The target is a TonB C-terminal domain-containing protein from Sphingomonas.

Target sequence: MIALFLALQAAASVVAPPTDWSALPPLRLSTTPDYPALMTQFVHDEVAAGRCAAPPAVAGKVSIKVDMVVLISPSGDTLRIVPKAINCPTVEQFAAGVVQKAARGNLAGAPPASDSWYRTGMTLSW

Starting minibinder: NNLEIFEIFKRIMINLIKILKRNPGFRRYALLIFFFFYLQTDFEGVDEESYEKLYKEIKEFLKKD

Computed backbone of the complex, before any changes:
């Protein structure tokens, strides 16, 4: 099962992700996804179980941010999503899956002329 | 109808979690596997509360070892 999830991520594309993410255009979605409480609950449970170390609370809230880069085809399909490693493998894979779902059929504007990398991220707070 | 398919999905998920629970190396990823299928499926007519109930059932099942 673990190998299946890793294999699904590794089987996306042969195109290597860029090493410098700051120059990438942001991924823009037509509608802002609504992240139901269940998604926040998963990340909270991973922290509570000790599988993910959260940063100290700020203003009474704990936040985990997962930055990622997304390879988009000219047809508007998500070819690859690469989350930044934050030593939380389950949360990293979860966040990538959420963004993949949020982007499906939901890209703003015209797709790129050729396979192109974009930057995006997901922040979960509780 | 999608509600009937969701009931079949629930049974399949519980059986899969039973198999994963018996292997400590895979047990930690049981909830991630639920979310993999949650994110890949689109059962129209099934509200978020139904997914929350299933998630809680899986968590309780995992506690019972």
């Amino acid at each position: 099962m673990i190998a299946l999830f890793l294999a699904l991520q590794a089987a996306a594309s042969v195109v290597a992700p860029p090493t410098d993410w700051s120059a990438l255009p942001p991924l823009r979605l037509s509608t802002t996804p609504d992240y139901p409480a269940l998604m926040t609950q998963f990340v909270h449970d991973e922290v509570a179980a000790g599988r993910c170390a959260a940063p100290p609370a700020v203003a009474g809230k704990v936040s985990i941010k997962v930055d990622m880069v997304v390879l988009i085809s000219p047809s508007g399909d998500t070819l690859r999503i690469v989350p930044k490693a934050i030593n939380c493998p389950t949360v990293e894979q979860f966040a990538a899956g959420v963004v993949q779902k949020a982007a499906r059929g939901n890209l703003a504007g015209a797709p790129p002329a050729s396979d192109s990398w974009y930057r995006t991220g997901m922040t979960l707070s509780w | 109808n999608n509600l009937e398919i969701f009931e079949i999905f629930k049974r399949i998920m519980i059986n899969l979690i039973k198999i994963l629970k018996r292997n400590p190396g895979f047990r930690r990823y049981a909830l991630l596997i639920f979310f993999f299928f949650y994110l890949q499926t689109d059962f129209e007519g099934v509200d978020e509360e139904s997914y929350e109930k299933l998630y809680k059932e899986i968590k309780e099942f995992l506690k019972k070892d």

All structures and binding outcomes here come from calculations on modelled complexes, not from measurements.

The first mutant is Leu39Tyr, in the binder's second helix, where the leucine rests against the target's Gly97, Val98 and Lys101. The swap is predicted to impair binding, and the model no longer places the binder reliably. Glycine lets a neighboring helix come very close, so a spot that suits leucine probably lacks room for a long, rigid aromatic side chain.

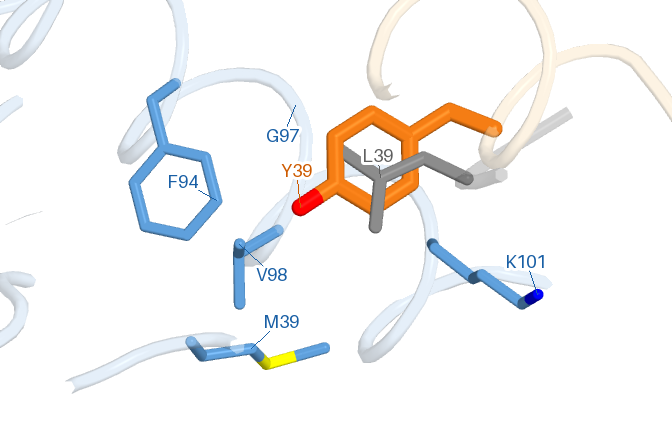
Leu39Tyr beside target Gly97, Val98 and Lys101, with the old side chain in gray, the new one in orange and target residues in blue. Dashes in these pictures mark polar contacts in a single prediction; some don't hold up in repeat predictions, and the text doesn't count them.

Phe36Gln/Gln40Phe exchanges two residues a turn apart on the same helix. Phe36 has no consistent partner, and Gln40 only grazes the target's Gln100 and Arg104. Computed binding goes up, making this the best design so far, and both swaps carry forward. Phe40 now lies against target Gly97 and Lys101, Gln36 brushes target Phe5 and Gln9, and the binder's Phe34 picks up target Leu38. The ring seems to have moved to a place where it can bury surface, though neither swap can be credited alone.

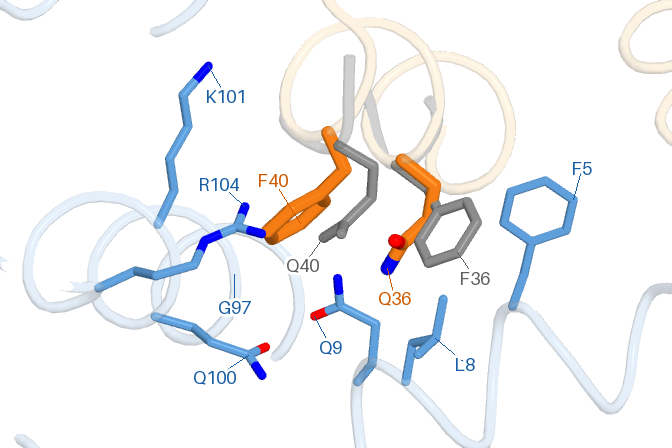
Phe36Gln/Gln40Phe with target Phe5, Gln9, Gly97, Gln100, Lys101 and Arg104.

In Arg28Val/Tyr29Asn, the original arginine skims the target's Arg51, Pro89 and Thr90, and the tyrosine sits on Thr90. The calculation disfavors the pair. Val28 finds no regular partner, while Asn29 hydrogen-bonds to target Glu46. Farther along, binder Leu32 loses target Phe94 and binder Phe40 loses target Lys101, so the new polar contact apparently does not pay for the lost packing.

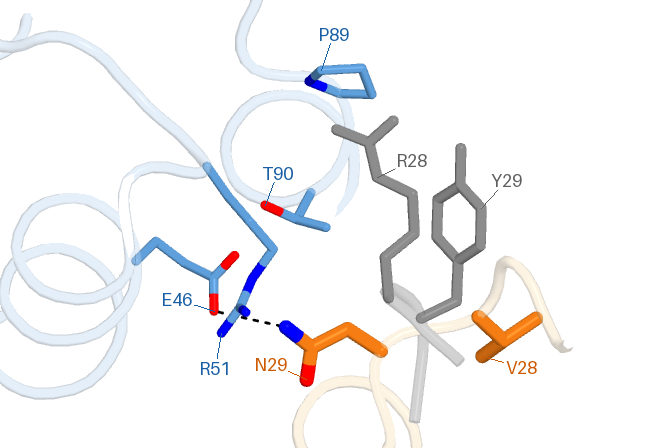
Arg28Val/Tyr29Asn near target Glu46, Arg51, Pro89 and Thr90.

Gln36Leu replaces the glutamine that lightly touches target Phe5 and Gln9. By the model, this mutant is less likely to bind. Leu36 makes no lasting contact, although binder Leu32 gains target Gln93. The added hydrophobic group seems to find nothing to cover, but the contacts do not really explain the drop.

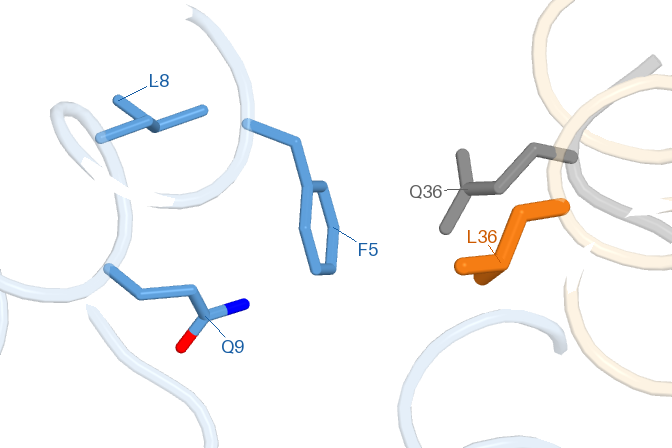
Gln36Leu with target Phe5, Leu8 and Gln9.

Gln36Val puts a smaller, branched side chain in place of that same glutamine beside target Phe5 and Gln9. Computed binding is about unchanged, and Gln36 stays. Valine has no steady partner either, which suggests that the glutamine's light contacts are dispensable and that losing them was not leucine's problem.

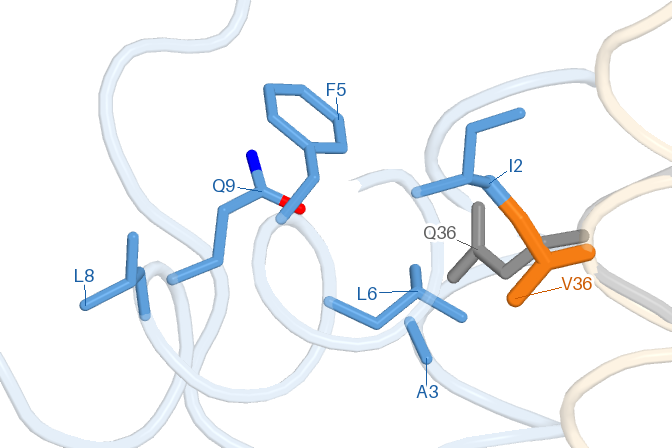
Gln36Val near the target's N-terminal residues, including Phe5, Leu6 and Gln9.

Next is Phe35Gln, at a ring that nestles among the target's Leu38, Phe42 and Phe94. This swap is computed to be unfavorable. Gln35 still reaches both phenylalanines but not Leu38, binder Phe34 also leaves that leucine, and binder Tyr38 loses target Met39. In return, binder Leu32 meets target Gln93, and binder Gln36 hydrogen-bonds to that residue's backbone. The likely cost is putting an amide into a greasy patch that cannot replace its hydrogen bonds to water.

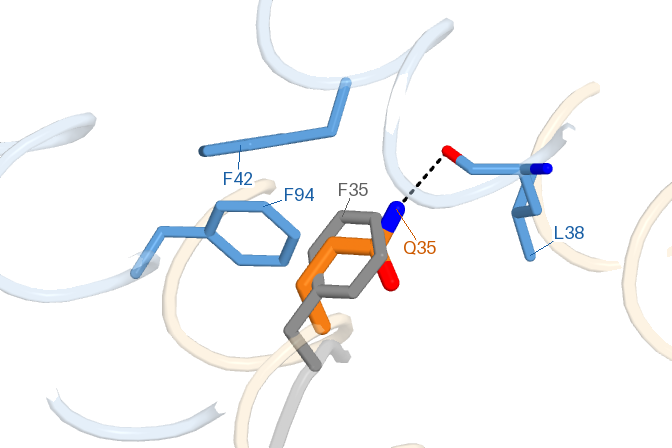
Phe35Gln among target Leu38, Phe42 and Phe94.

Tyr29Met/Leu39Ala changes the tyrosine on target Thr90 and the leucine that covers target Gly97, Val98 and Lys101, with a backbone hydrogen bond to that lysine. Computed binding goes down, and no trustworthy bound arrangement emerges. Alanine may be too short to fill the leucine's place, but the loss of the tyrosine could contribute too.

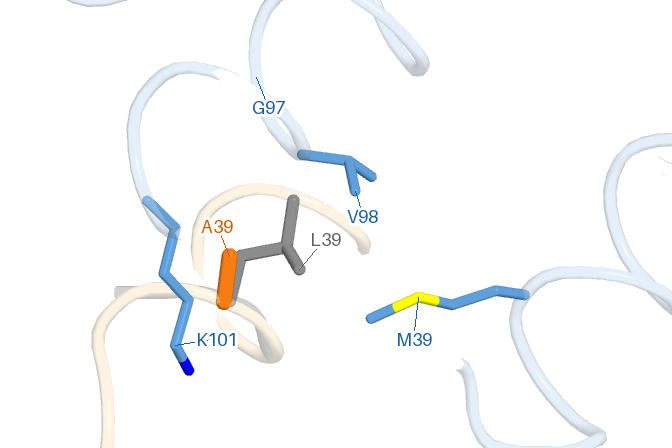
Leu39Ala, with the mutant laid onto the earlier design's pose, beside target Met39, Gly97, Val98 and Lys101.

Leu16Ser is in the binder's first helix, at a leucine with no regular target contact. The prediction hardly moves, and the swap is not kept. Serine also stays clear of the target, so this position probably contributes little to the interface.

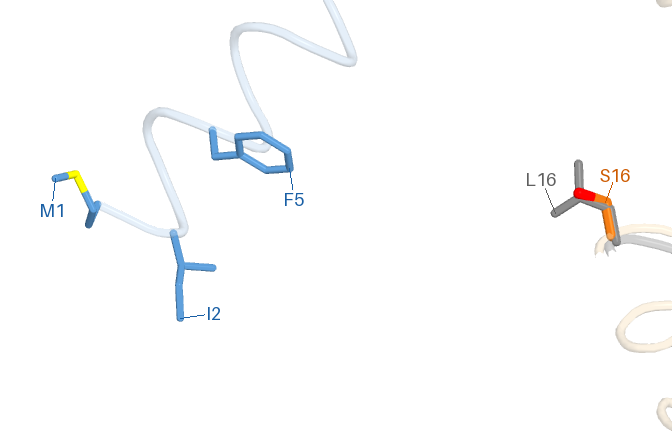
Leu16Ser with target Met1, Ile2 and Phe5.

Arg28Lys/Gln36Tyr alters two marginal contacts, the arginine's with target Arg51, Pro89 and Thr90 and the glutamine's with target Phe5 and Gln9. The calculation rates it level with the best design so far, which is retained. Lys28 leans on target Thr90, and Tyr36 lies against target Leu6 while hydrogen-bonding to the backbone of target Gln93, a residue that binder Leu32 now touches too. Extra contacts evidently need not improve predicted binding.

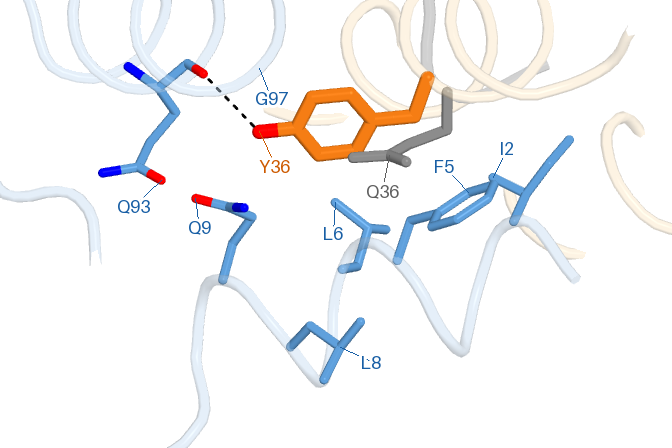
Gln36Tyr with target Phe5, Leu6, Gln9 and Gln93.

Over in the binder's third helix, Glu48Met replaces a glutamate resting on target Pro36. The model finds this mutant less likely to bind. Met48 keeps the proline and adds target Leu38, which binder Glu52 also contacts. However, the binder's Leu32, Tyr38 and Phe40 lose the target's Phe42, Leu38 and Lys101, respectively. A local gain may be shifting the second helix out of its seat.

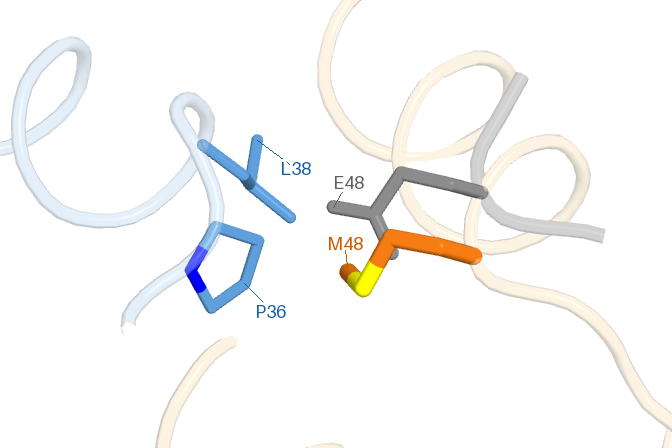
Glu48Met beside target Pro36 and Leu38.

With Leu32Asn/Tyr38Ile, the outgoing leucine contacts target Phe42, Thr90 and Phe94, and the tyrosine contacts target Leu38 and Met39. The pair is predicted to impair binding severely. The model cannot settle on a pose, so there are no new contacts to read. A polar asparagine facing aromatic rings is a plausible cause, as is isoleucine's shorter reach, and this mutant cannot separate the two.

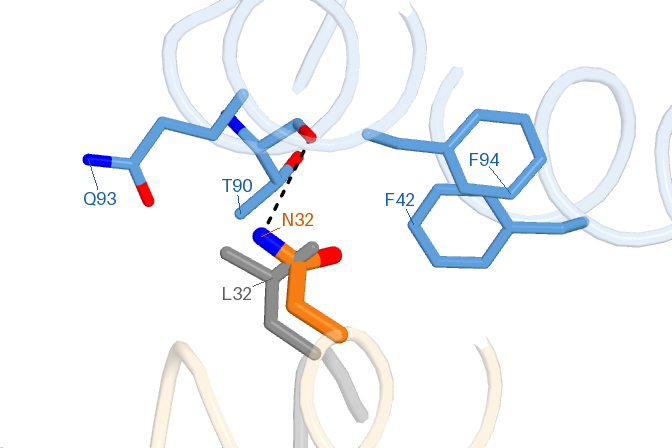
Leu32Asn with target Phe42, Thr90, Gln93 and Phe94.

Gln36Tyr/Tyr38Gly replaces the glutamine near target Phe5 and Gln9 along with that same tyrosine on target Leu38 and Met39. It is strongly disfavored by the calculation, and the binder's placement becomes uncertain. Because Tyr36 was tolerated alongside Lys28, suspicion falls on the glycine, which removes the ring's packing surface and tends to destabilize helices.

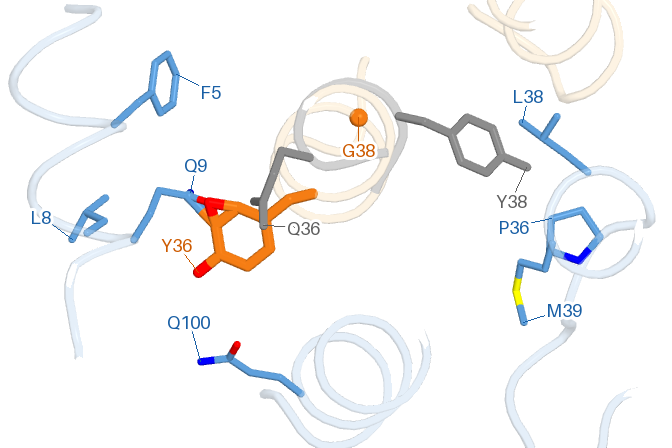
Gln36Tyr/Tyr38Gly with target Phe5, Gln9, Leu38 and Met39.

Tyr51Asn changes a third-helix residue that only just reaches target Leu38. Computed binding falls sharply, with no dependable pose. Such a faint contact does not account for so large an effect. The ring may instead brace the binder's own helices, a job for which asparagine would be too small and polar.

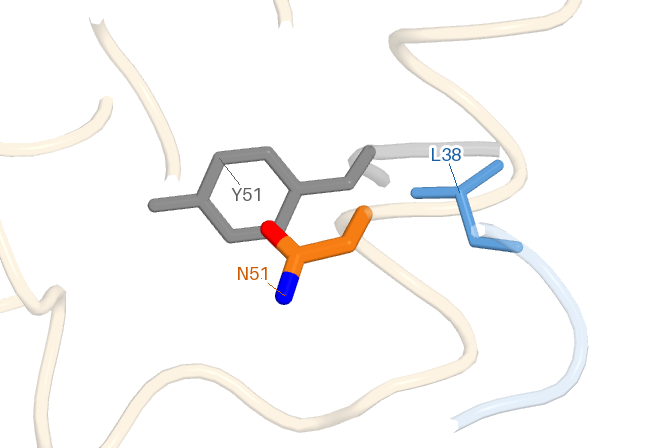
Tyr51Asn next to target Leu38.

In Tyr51Phe/Glu52Gln, both original residues make glancing contact with target Leu38. The combination is computed to be unfavorable. Phe51 still grazes that leucine, Gln52 packs against it, and binder Leu32 gains target Gln93, none of which explains the loss. The pose survives with a ring at position 51, consistent with a bracing role, but the missing hydroxyl or the missing charge may matter.

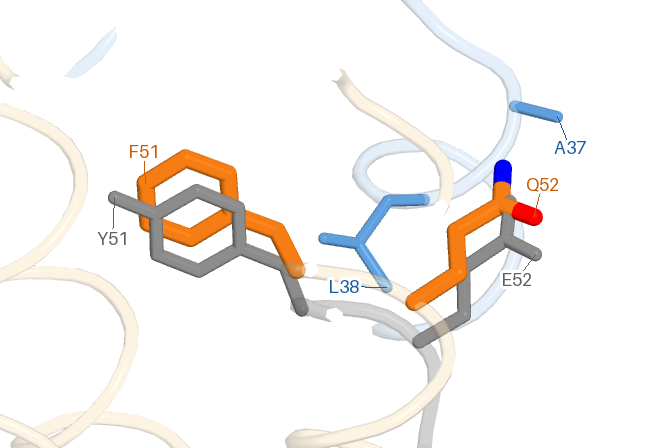
Tyr51Phe/Glu52Gln beside target Ala37 and Leu38.

Leu31Tyr/Leu32Asp involves neighboring leucines that share target Phe42, with Leu32 also touching target Thr90 and Phe94. By the model, this mutant is far less likely to bind, and it has no well-defined position on the target. Burying aspartate's charge against aromatic rings would be costly, though the bulkier Tyr31 could also interfere.

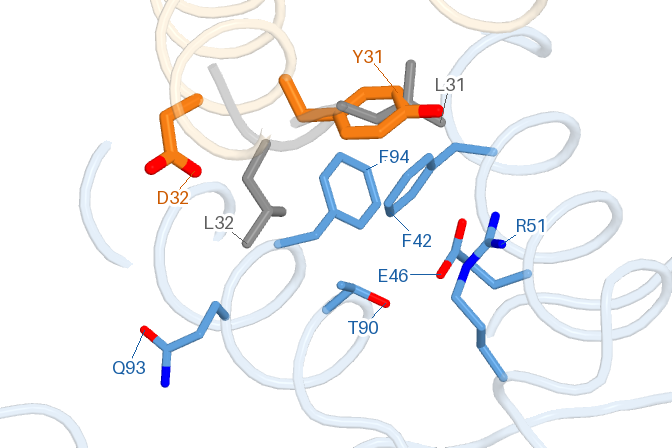
Leu31Tyr/Leu32Asp with target Phe42, Glu46, Thr90 and Phe94.

Phe35Met returns to the ring surrounded by target Leu38, Phe42 and Phe94. It is predicted to improve binding greatly and joins Phe36Gln/Gln40Phe in the best design so far. Met35 keeps the same partners. Around it, binder Leu32 gains target Gln93, binder Gln36 hydrogen-bonds to that residue's backbone, and binder Leu39 reaches target Phe94, while binder Phe34 lets go of target Leu38. Flexible methionine probably lets the helix settle more snugly while keeping the patch hydrophobic. Glutamine here brought the same Gln93 contacts and was disfavored, so those alone are unlikely to explain the gain.

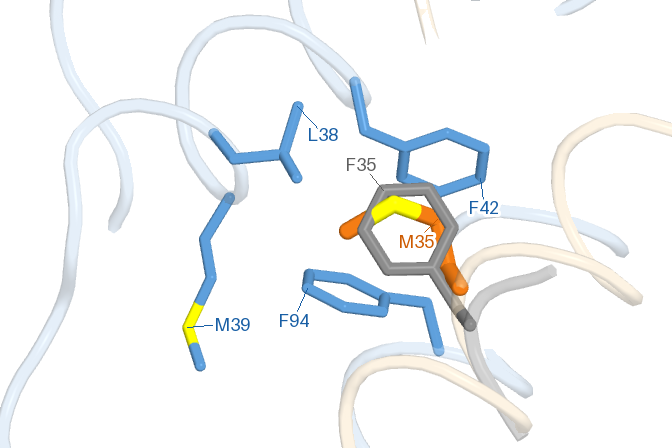
Phe35Met among target Leu38, Met39, Phe42 and Phe94.

Arg28Lys is then tried by itself, with the arginine now skirting target Glu46, Arg51 and Thr90. The calculation shows no real preference, so Arg28 remains. Lys28 forms a backbone hydrogen bond with target Arg51, while binder Gln36 loses its bond to target Gln93. Either long, basic residue seems acceptable at this edge.

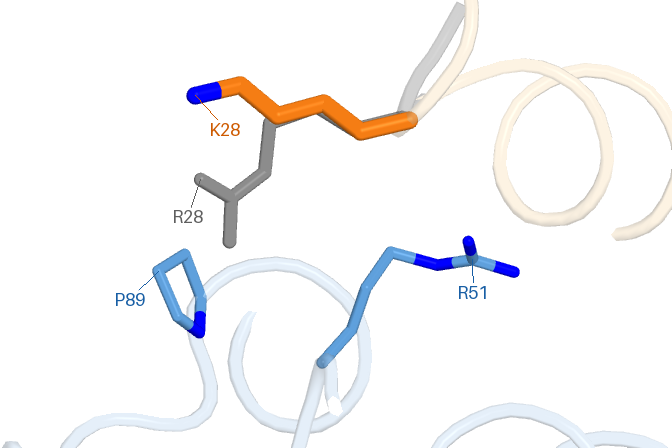
Arg28Lys near target Arg51 and Pro89.

Ser50Asp adds a charge to the third helix, at a serine with no consistent target partner. Computed binding holds steady, and the swap is left out. Asp50 does not engage the target either. The hydrogen bond from binder Gln36 to target Gln93 disappears again without a clear penalty, suggesting that it contributes little.

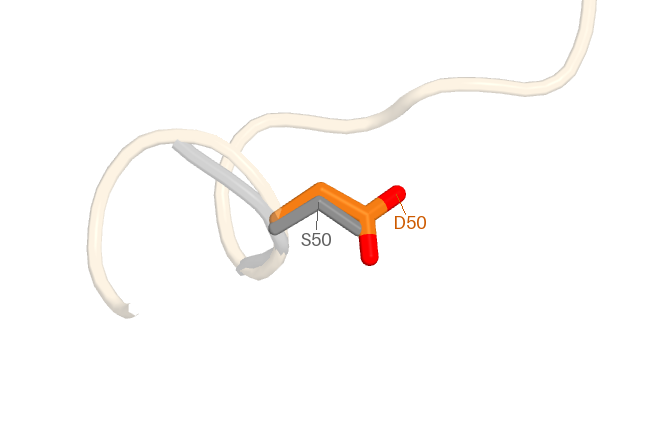
Ser50Asp, with no target residue near enough to be drawn.

The best design overall is Phe35Met/Phe36Gln/Gln40Phe, which has a confidently modelled interface and is predicted to bind far better than the starting minibinder.

Final sequence: NNLEIFEIFKRIMINLIKILKRNPGFRRYALLIFMQFYLFTDFEGVDEESYEKLYKEIKEFLKKD

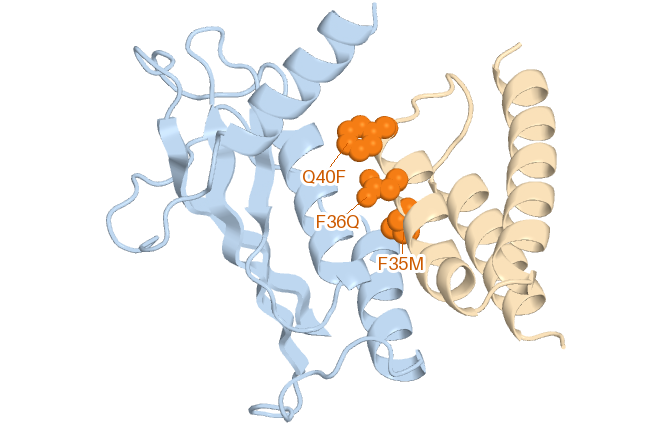
The whole final complex, with the target in pale blue, the binder in pale orange and the Phe35Met/Phe36Gln/Gln40Phe side chains as orange spheres.

For this target, the predictions favor a hydrophobic helix face laid across its Leu38, Met39, Phe42 and Phe94 and extending to its Gly97, Val98 and Lys101. On the binder, that means leucines at 31 and 32, a flexible nonpolar methionine at 35, tyrosine at 38 and a medium-sized leucine at 39. Aromatics flank this stretch, with binder Tyr29 on target Thr90 and binder Phe40 on target Gly97, Gln100 and Lys101. From the third helix, Glu48 rests on target Pro36, and Tyr51 is worth keeping despite its slight contact. Binder Tyr55 covers target Leu38 and Phe42 and hydrogen-bonds to target Asp45, which also forms a salt bridge with binder Lys59, although neither binder position was varied.

Binder positions 16, 28, 36 and 50 allow some change, with leucine at 36 a disfavored case. The calculations argue against polar or charged side chains in the central patch, tyrosine at 39, methionine at 48, and removing the rings at 38 or 51, bearing in mind that the evidence at 29, 31, 32, 38 and 40 comes only from paired swaps. Above all, they favor a good fit in the hydrophobic center over extra contacts around its rim.